The target is the core lysozyme-like domain of a resuscitation-promoting factor protein from Actinomycetota, and the binder is a nanobody. Every structure and binding outcome described here comes from computational prediction, not from measurement.

Target sequence: MPPGWQPLGGTFACIRQMESSDNYSEPGGGAYQFLDSTWHSLGQPGTASDAPPWVQDAMAVELQQRSGWSQWTTAPLCGR

Starting nanobody: EVQLVESGGGLVQAGGSLRLSCAASGFTVSGKLVTWYRQAPGKEREWVAAIARGGNIKYADSVKGRFTISRDNSKNTVYLQMNSLKPEDTAVYYCNVVDKSPTEPPIEYWGQGTQVTVSS

The predicted pose of the binder on its target:
């Protein structure tokens, strides 16, 4: 675990809540419910739920920056 | 055959109540994100209430305290109880179900909509 790491707040926290009840171990897509092909396109192996929470958070940020909020159907519920 | 069908709309006086139903066939609503949307003439479609796959519920600010979303898995149906209705609630109401898996692209289901008209 990186020193000082904290779960992302704001919109990302809302997405985790609506996607998985804030559960980084949620089967398959983890806290953000990544599709496996999306997860692999971010350079990650396996499925998102197998990755540590800080990796899942980092990949959520990267996906949002690369492809926008439309990657999550829950984003409008979170103000996006 | 896969269907999502809204019902329960109608004409009601301001201050009244309606209960909308969203019944699914050919797939289950259990464990899936279900969102009620509405669209008034000349306006963009907007979400009003959602129940997440884990059961967490959100409401749009404009309906908080007046609308209640619920899910009955035994009937494969989601409800929207609408109380204290106002003329600005007049719209076609749609339910939307998102079926998400780790191995396939998400599938969205939409109903045909049910008209709610609130007279002043």
């Amino acid at each position: 675990m990186p020193p000082g790491w904290q779960p992302l707040g704001g919109t990302f926290a809302c997405i985790r809540q609506m996607e998985s009840s804030d559960n980084y171990s949620e089967p398959g897509g983890g806290a953000y419910q990544f599709l496996d092909s999306t997860w692999h396109s971010l350079g990650q192996p396996g499925t998102a739920s197998d990755a540590p929470p800080w990796v899942q958070d980092a990949m959520a940020v990267e996906l949002q920056q690369r492809s926008g909020w439309s990657q999550w159907t829950t984003a409008p519920l979170c103000g996006r | 055959e896969v269907q999502l069908v809204e019902s329960g709309g109608g004409l009601v006086q301001a201050g009244g109540s309606l209960r909308l139903s969203c019944a699914a066939s050919g797939f289950t609503v259990s464990g899936k994100l279900v969102t009620w949307y509405r669209q008034a003439p000349g306006k963009e479609r907007e979400w009003v209430a959602a129940i997440a796959r884990g059961g967490n519920i959100k409401y749009a600010d404009s309906v908080k305290g007046r609308f209640t979303i619920s899910r009955d898995n035994s009937k494969n149906t989601v409800y929207l109880q609408m109380n204290s209705l106002k003329p600005e609630d007049t719209a076609v109401y749609y339910c939307n179900v998102v079926d998400k898996s780790p191995t396939e692209p998400p599938i969205e289901y939409w109903g045909q909509g049910t008209q709610v008209t609130v007279s002043s």

Residues are numbered sequentially along each chain, without an antibody numbering scheme. The target's site combines helical residues, including Gln17 to Glu19, Ser70, Gln71, Thr74 and Leu77, with loop residues such as Ser20, Ser21, Glu26, Gln33, Leu35 and Thr73. At the start, the binder's Trp47 and Ala50 lie against target Leu77, and its Ala52 against Met18, while CDR2 and CDR3 supply charged contacts. Each mutant is compared with the working design, the best so far, which is initially the starting nanobody.

## Mutant 1: K58I/T103Y

K58I/T103Y is predicted to destabilize the complex greatly. In the working design, CDR2 Lys58 lies along target Cys14, Met18 and Leu77, while CDR3 Thr103 only grazes Leu35 and Asp36. The mutant has no reliable pose. Branched isoleucine may lack the reach of lysine, or tyrosine may be too bulky, but the two effects cannot be separated.

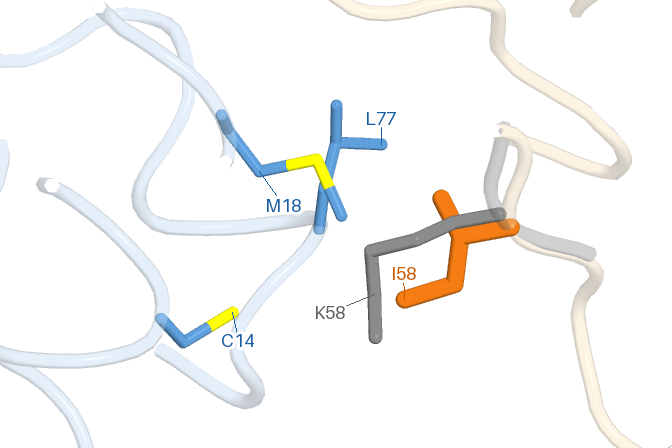
K58I beside target Cys14, Met18 and Leu77, with the old side chain gray, the new one orange and the target's residues blue. Only one of the repeated predictions is pictured each time, with dashes for its possible hydrogen bonds; only those that persist from model to model count as bonds in the text.

## Mutant 2: G54D/E104M

G54D/E104M ranks far lower. CDR2 Gly54 sits at the edge of target Ser21, and CDR3 Glu104 just reaches Leu35, so neither has much contact to lose. Aspartate could be unwelcome near the target's acidic Asp22 and Glu26, though with two mutations and no dependable pose this is conjecture.

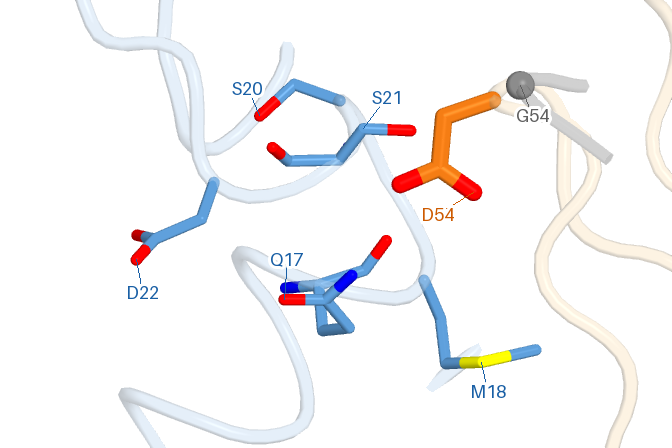
G54D, laid onto the earlier design's pose, with target Gln17, Met18, Ser20, Ser21 and Asp22.

## Mutant 3: R53S/K58V

R53S/K58V also ranks much lower. CDR2 Arg53 normally rests against target Glu19, forms a salt bridge with Glu26 and hydrogen-bonds to Gln33. Serine has neither its charge nor its length, and valine is a short substitute for Lys58 over Met18 and Leu77. Either loss could explain why the mutant cannot be placed with confidence.

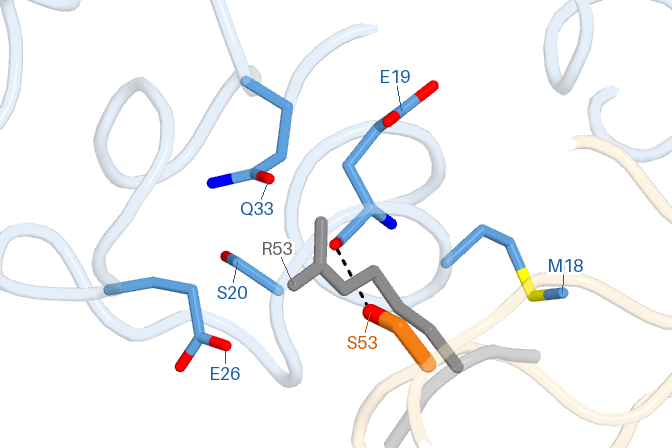
R53S with target Met18, Glu19, Ser20, Glu26 and Gln33.

## Mutant 4: L33F

The single mutation L33F is predicted to be strongly destabilizing. Binder Leu33, in CDR1, makes only light contact with target Thr73, Thr74 and Leu77. No convincing pose emerges with phenylalanine, which suggests that this space cannot take a rigid aromatic ring.

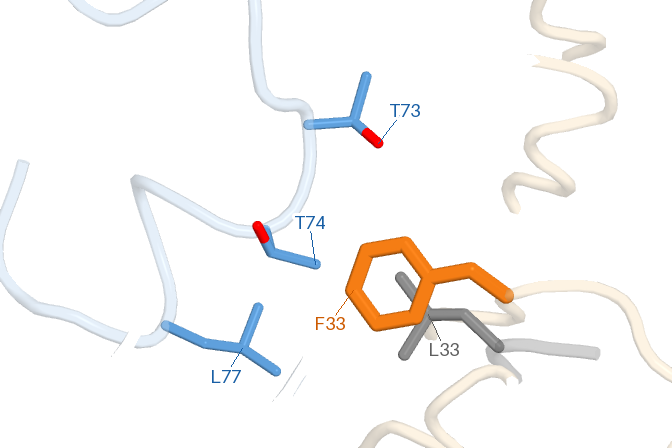
L33F with target Thr73, Thr74 and Leu77.

## Mutant 5: V98N

V98N ranks lower. CDR3 Val98 brushes target Thr73, whereas asparagine sits against it and forms a hydrogen bond, and binder Pro106 joins the contact. However, binder Pro102 loses its contact with Gly28 and its backbone bond to Asp36, and Arg53 no longer rests on Glu19. The local gain seems to come at the expense of the surrounding fit.

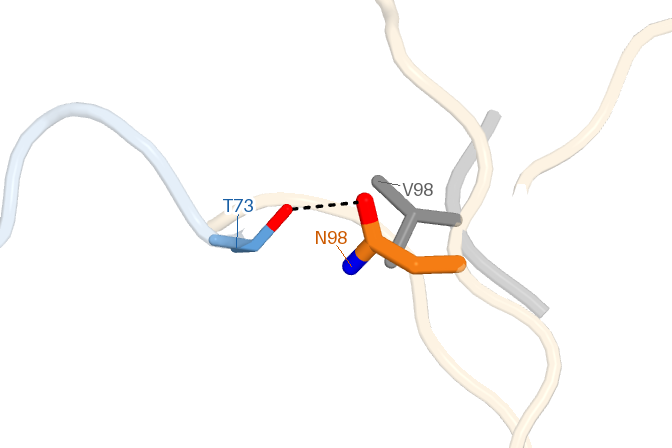
V98N beside target Thr73.

## Mutant 6: R53W/N56Q

R53W/N56Q is predicted to destabilize the complex. Trp53 still lies against target Glu19 and gains a backbone hydrogen bond with Met18, but arginine's links to Glu26 and Gln33 disappear. In the same loop, Asn56 hydrogen-bonds to target Gln17 and Ser21; glutamine keeps the Ser21 bond but only leans on Gln17 and Met18. New hydrogen bonds from binder Lys58 and Lys100 apparently do not compensate.

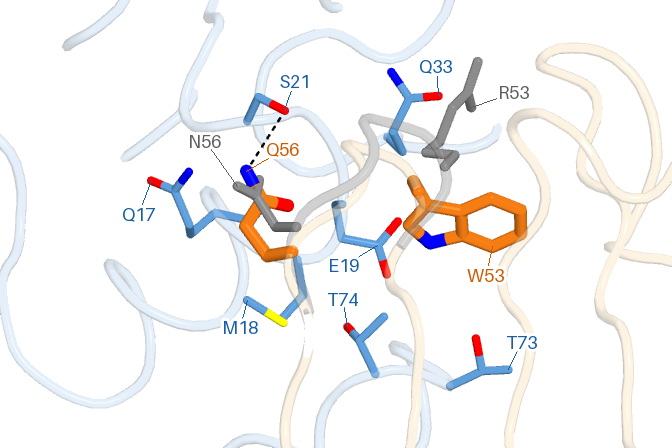
R53W/N56Q with target Gln17, Met18, Glu19, Ser21, Gln33, Thr73 and Thr74.

## Mutant 7: G54L

G54L is predicted to stabilize the complex. Where glycine hardly reached target Ser21, leucine settles against Ser20, probably covering loop surface that was left open. Binder Arg53 trades its Glu19 packing and Gln33 bond for a hydrogen bond to the Glu19 backbone. Lys58 gains one to the Leu77 backbone, while Asn56 packs less against Gln17. This mutant becomes the working design.

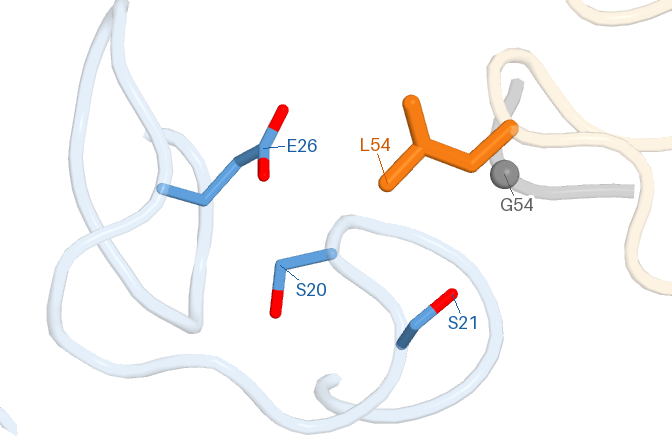
G54L with target Ser20, Ser21 and Glu26.

## Mutant 8: L54Y

L54Y ranks below the working design. Tyrosine covers more of the target than leucine, reaching Ser20, Ser21 and Glu26 and hydrogen-bonding to Glu26. Yet binder Arg53 loses its salt bridge to that glutamate, and the bonds from Arg53 and Lys58 to the target backbone go too. The larger ring may be competing with its neighbor for Glu26, so Leu54 stays.

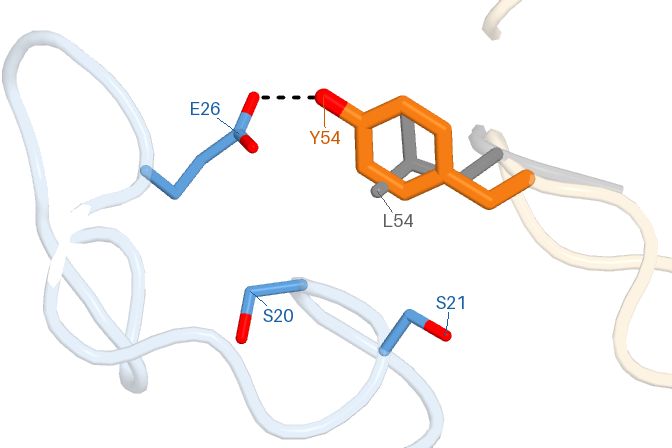
L54Y with target Ser20, Ser21 and Glu26.

## Mutant 9: L33A

With L33A, the design ranks far lower. Binder Leu33 now rests on target Thr73, and alanine makes no lasting contact in its place. Arg53 also loses its bond to the Glu19 backbone, and Asn56 its bond to the Gln17 side chain. Together with L33F, this suggests a space that needs filling but tolerates little extra bulk.

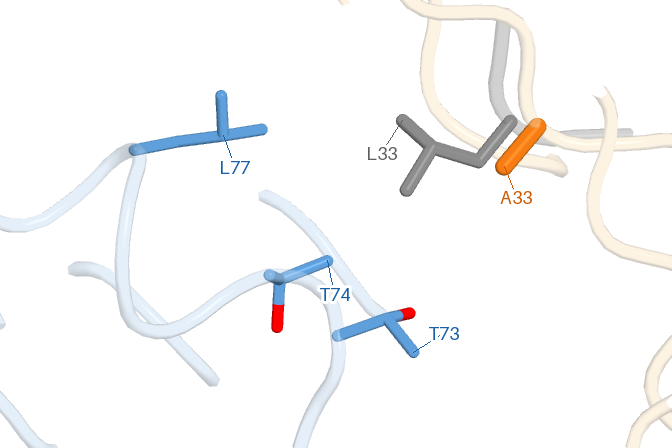
L33A with target Thr73, Thr74 and Leu77.

## Mutant 10: P102S/E104F

P102S/E104F ranks higher. Serine gives up proline's contacts with target Gly28 and Asp36 and only skims Leu35 and Ser37, while binder Asn56 loses its bond to the Gln17 side chain. Phe104 lies against target Gln71, where glutamate had merely brushed Leu35. The ring may supply useful packing and serine may free the loop to position it, but neither is tested alone. Both mutations enter the working design.

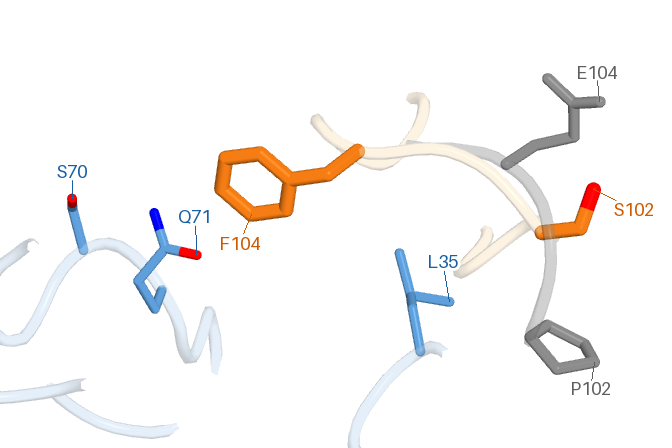
P102S/E104F, with the old binder laid onto the new pose, near target Leu35, Ser70 and Gln71.

## Mutant 11: L54G

The reversion L54G is predicted to destabilize the complex substantially. Contact with target Ser20 disappears and the pose shifts. Binder Arg53 loses its Glu26 salt bridge, Lys58 its bond to the Leu77 backbone, and Leu33 moves from Thr73 to Leu77. Leu54 appears to help hold the wider interface in position.

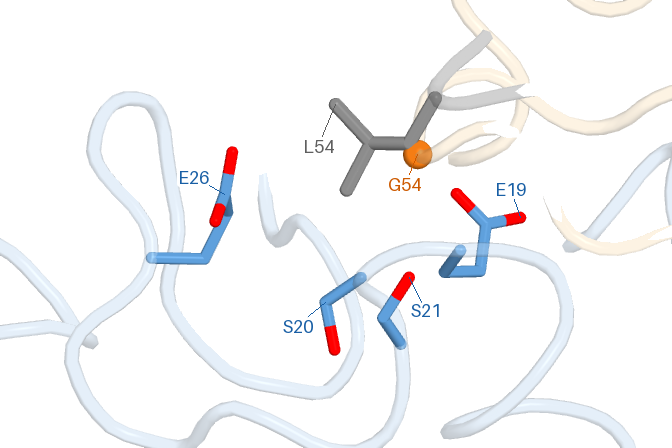
L54G with target Glu19, Ser20, Ser21 and Glu26.

## Mutant 12: N56G

N56G ranks lower. Binder Asn56 hydrogen-bonds to target Ser21 and the Gln17 backbone, and glycine keeps no consistent contact. With no other contact changes apparent, the missing amide is the likely cause, although a more flexible CDR2 could contribute.

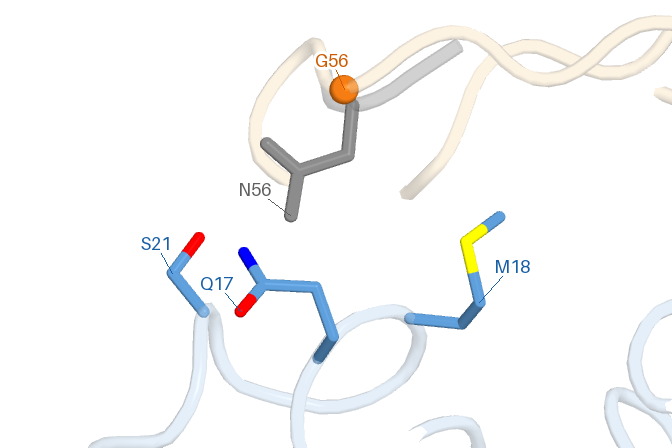
N56G with target Gln17, Met18 and Ser21.

## Mutant 13: S101Y/F104L

A large destabilization is predicted for S101Y/F104L. In CDR3, Ser101 only grazes target Leu35, whereas tyrosine presses against it and hydrogen-bonds to the Gln33 backbone. Leu104 also turns to Leu35, abandoning phenylalanine's contact with Gln71. Binder Lys100 loses its Glu19 salt bridge, and Arg53 and Lys58 lose their bonds to the target backbone. Gathering both side chains at Leu35 may distort the loop, though either mutation could be responsible.

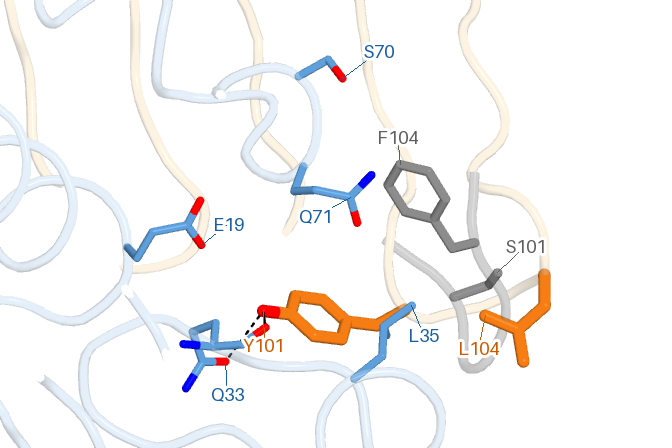
S101Y/F104L with target Glu19, Gln33, Leu35, Ser70 and Gln71.

## Mutant 14: K100V

K100V falls far in the ranking. CDR3 Lys100 forms a salt bridge with target Glu19 and a hydrogen bond to the Gln33 backbone. Valine's short, nonpolar side chain can do neither, and no trustworthy pose is found. The position seems to need a long side chain that can donate hydrogen bonds.

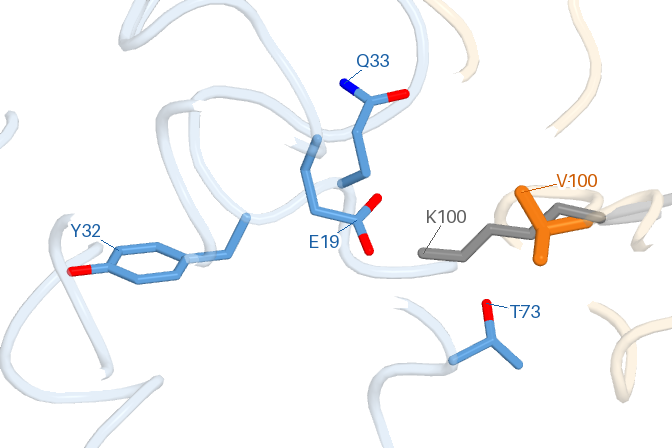
K100V, laid onto the earlier design's pose, with target Glu19, Tyr32, Gln33 and Thr73.

## Mutant 15: L33I/V98D

L33I/V98D is predicted to destabilize the complex severely. Both original residues rest on target Thr73. In a shifted pose, Ile33 moves to Met18 and Glu19, while Asp98 hydrogen-bonds to Thr73 but brings its negative charge close to Glu19. Binder Lys100 loses its salt bridge there, and Asn56 and Lys58 lose their bonds to the target backbone. Repulsion is plausible, but isoleucine's different branching may matter too.

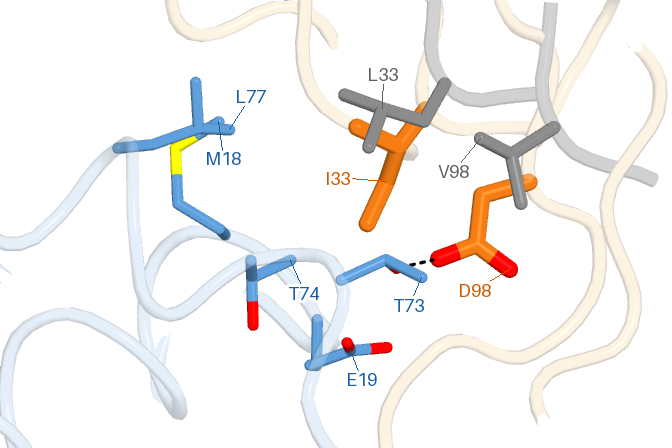
L33I/V98D with target Met18, Glu19, Thr73, Thr74 and Leu77.

## Mutant 16: K100R/S101T

K100R/S101T is predicted to stabilize the complex. Arg100 gives up lysine's salt bridge with target Glu19, instead hydrogen-bonding to Gln33 and the Gly28 backbone and lying along Leu35. Thr101, like serine, hardly contacts Leu35. Binder Arg53 loses its Glu26 salt bridge and Glu19 backbone bond, and now pairs with the Glu19 side chain. Leu54 reaches target Glu26, Asn56 reaches Met18, and the Ser102 backbone bonds to Ser37. Arginine's broad guanidinium group suits this polar loop, but a contribution from threonine cannot be excluded. Both mutations are kept.

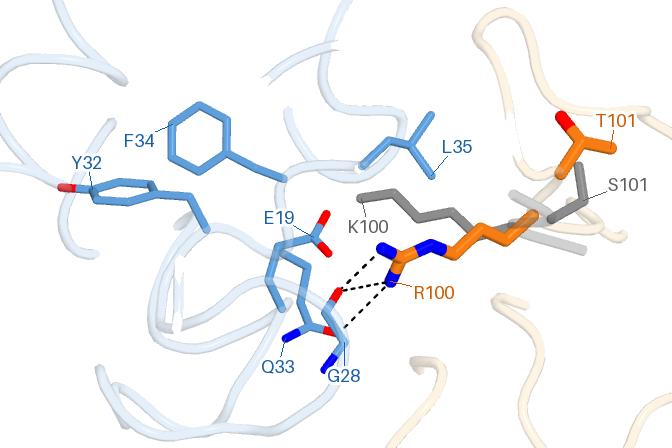
K100R/S101T with target Glu19, Gly28, Tyr32, Gln33, Phe34 and Leu35.

## The resulting design

The best design carries G54L/K100R/S101T/P102S/E104F. It ranks far higher than the starting nanobody, and its interface is predicted with confidence.

Final nanobody: EVQLVESGGGLVQAGGSLRLSCAASGFTVSGKLVTWYRQAPGKEREWVAAIARLGNIKYADSVKGRFTISRDNSKNTVYLQMNSLKPEDTAVYYCNVVDRTSTFPPIEYWGQGTQVTVSS

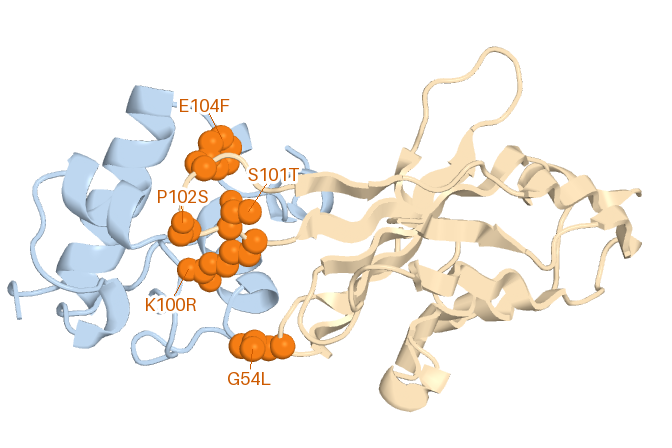
The whole final complex, with the target pale blue, the binder pale orange and the side chains that differ from the start as orange spheres.

## What the target wants from a binder

The predictions favor close packing over the target's Met18, Leu77 and Thr73, supplied by binder Trp47, Ala50, Ala52, Lys58, Leu33 and Val98. Leucine is preferred at binder position 33 over both alanine and phenylalanine, and at position 54, against target Ser20 and Glu26, over both glycine and tyrosine. Position 98 does better with valine than with asparagine.

Around target Glu19, Gly28 and Gln33, they favor long, basic side chains at binder positions 53 and 100, with an amide at 56 to meet Ser21. Small residues at 101 and 102 and an aromatic ring at 104, against target Ser70 and Gln71, also feature in the best design, though their support comes from paired mutations.

The predictions argue against a short, nonpolar side chain at 100 and, less conclusively, against shortening Arg53 or Lys58 or placing acids near the target's glutamates. They also disfavor new local contacts that cost established ones, as with Asn98 and Tyr54.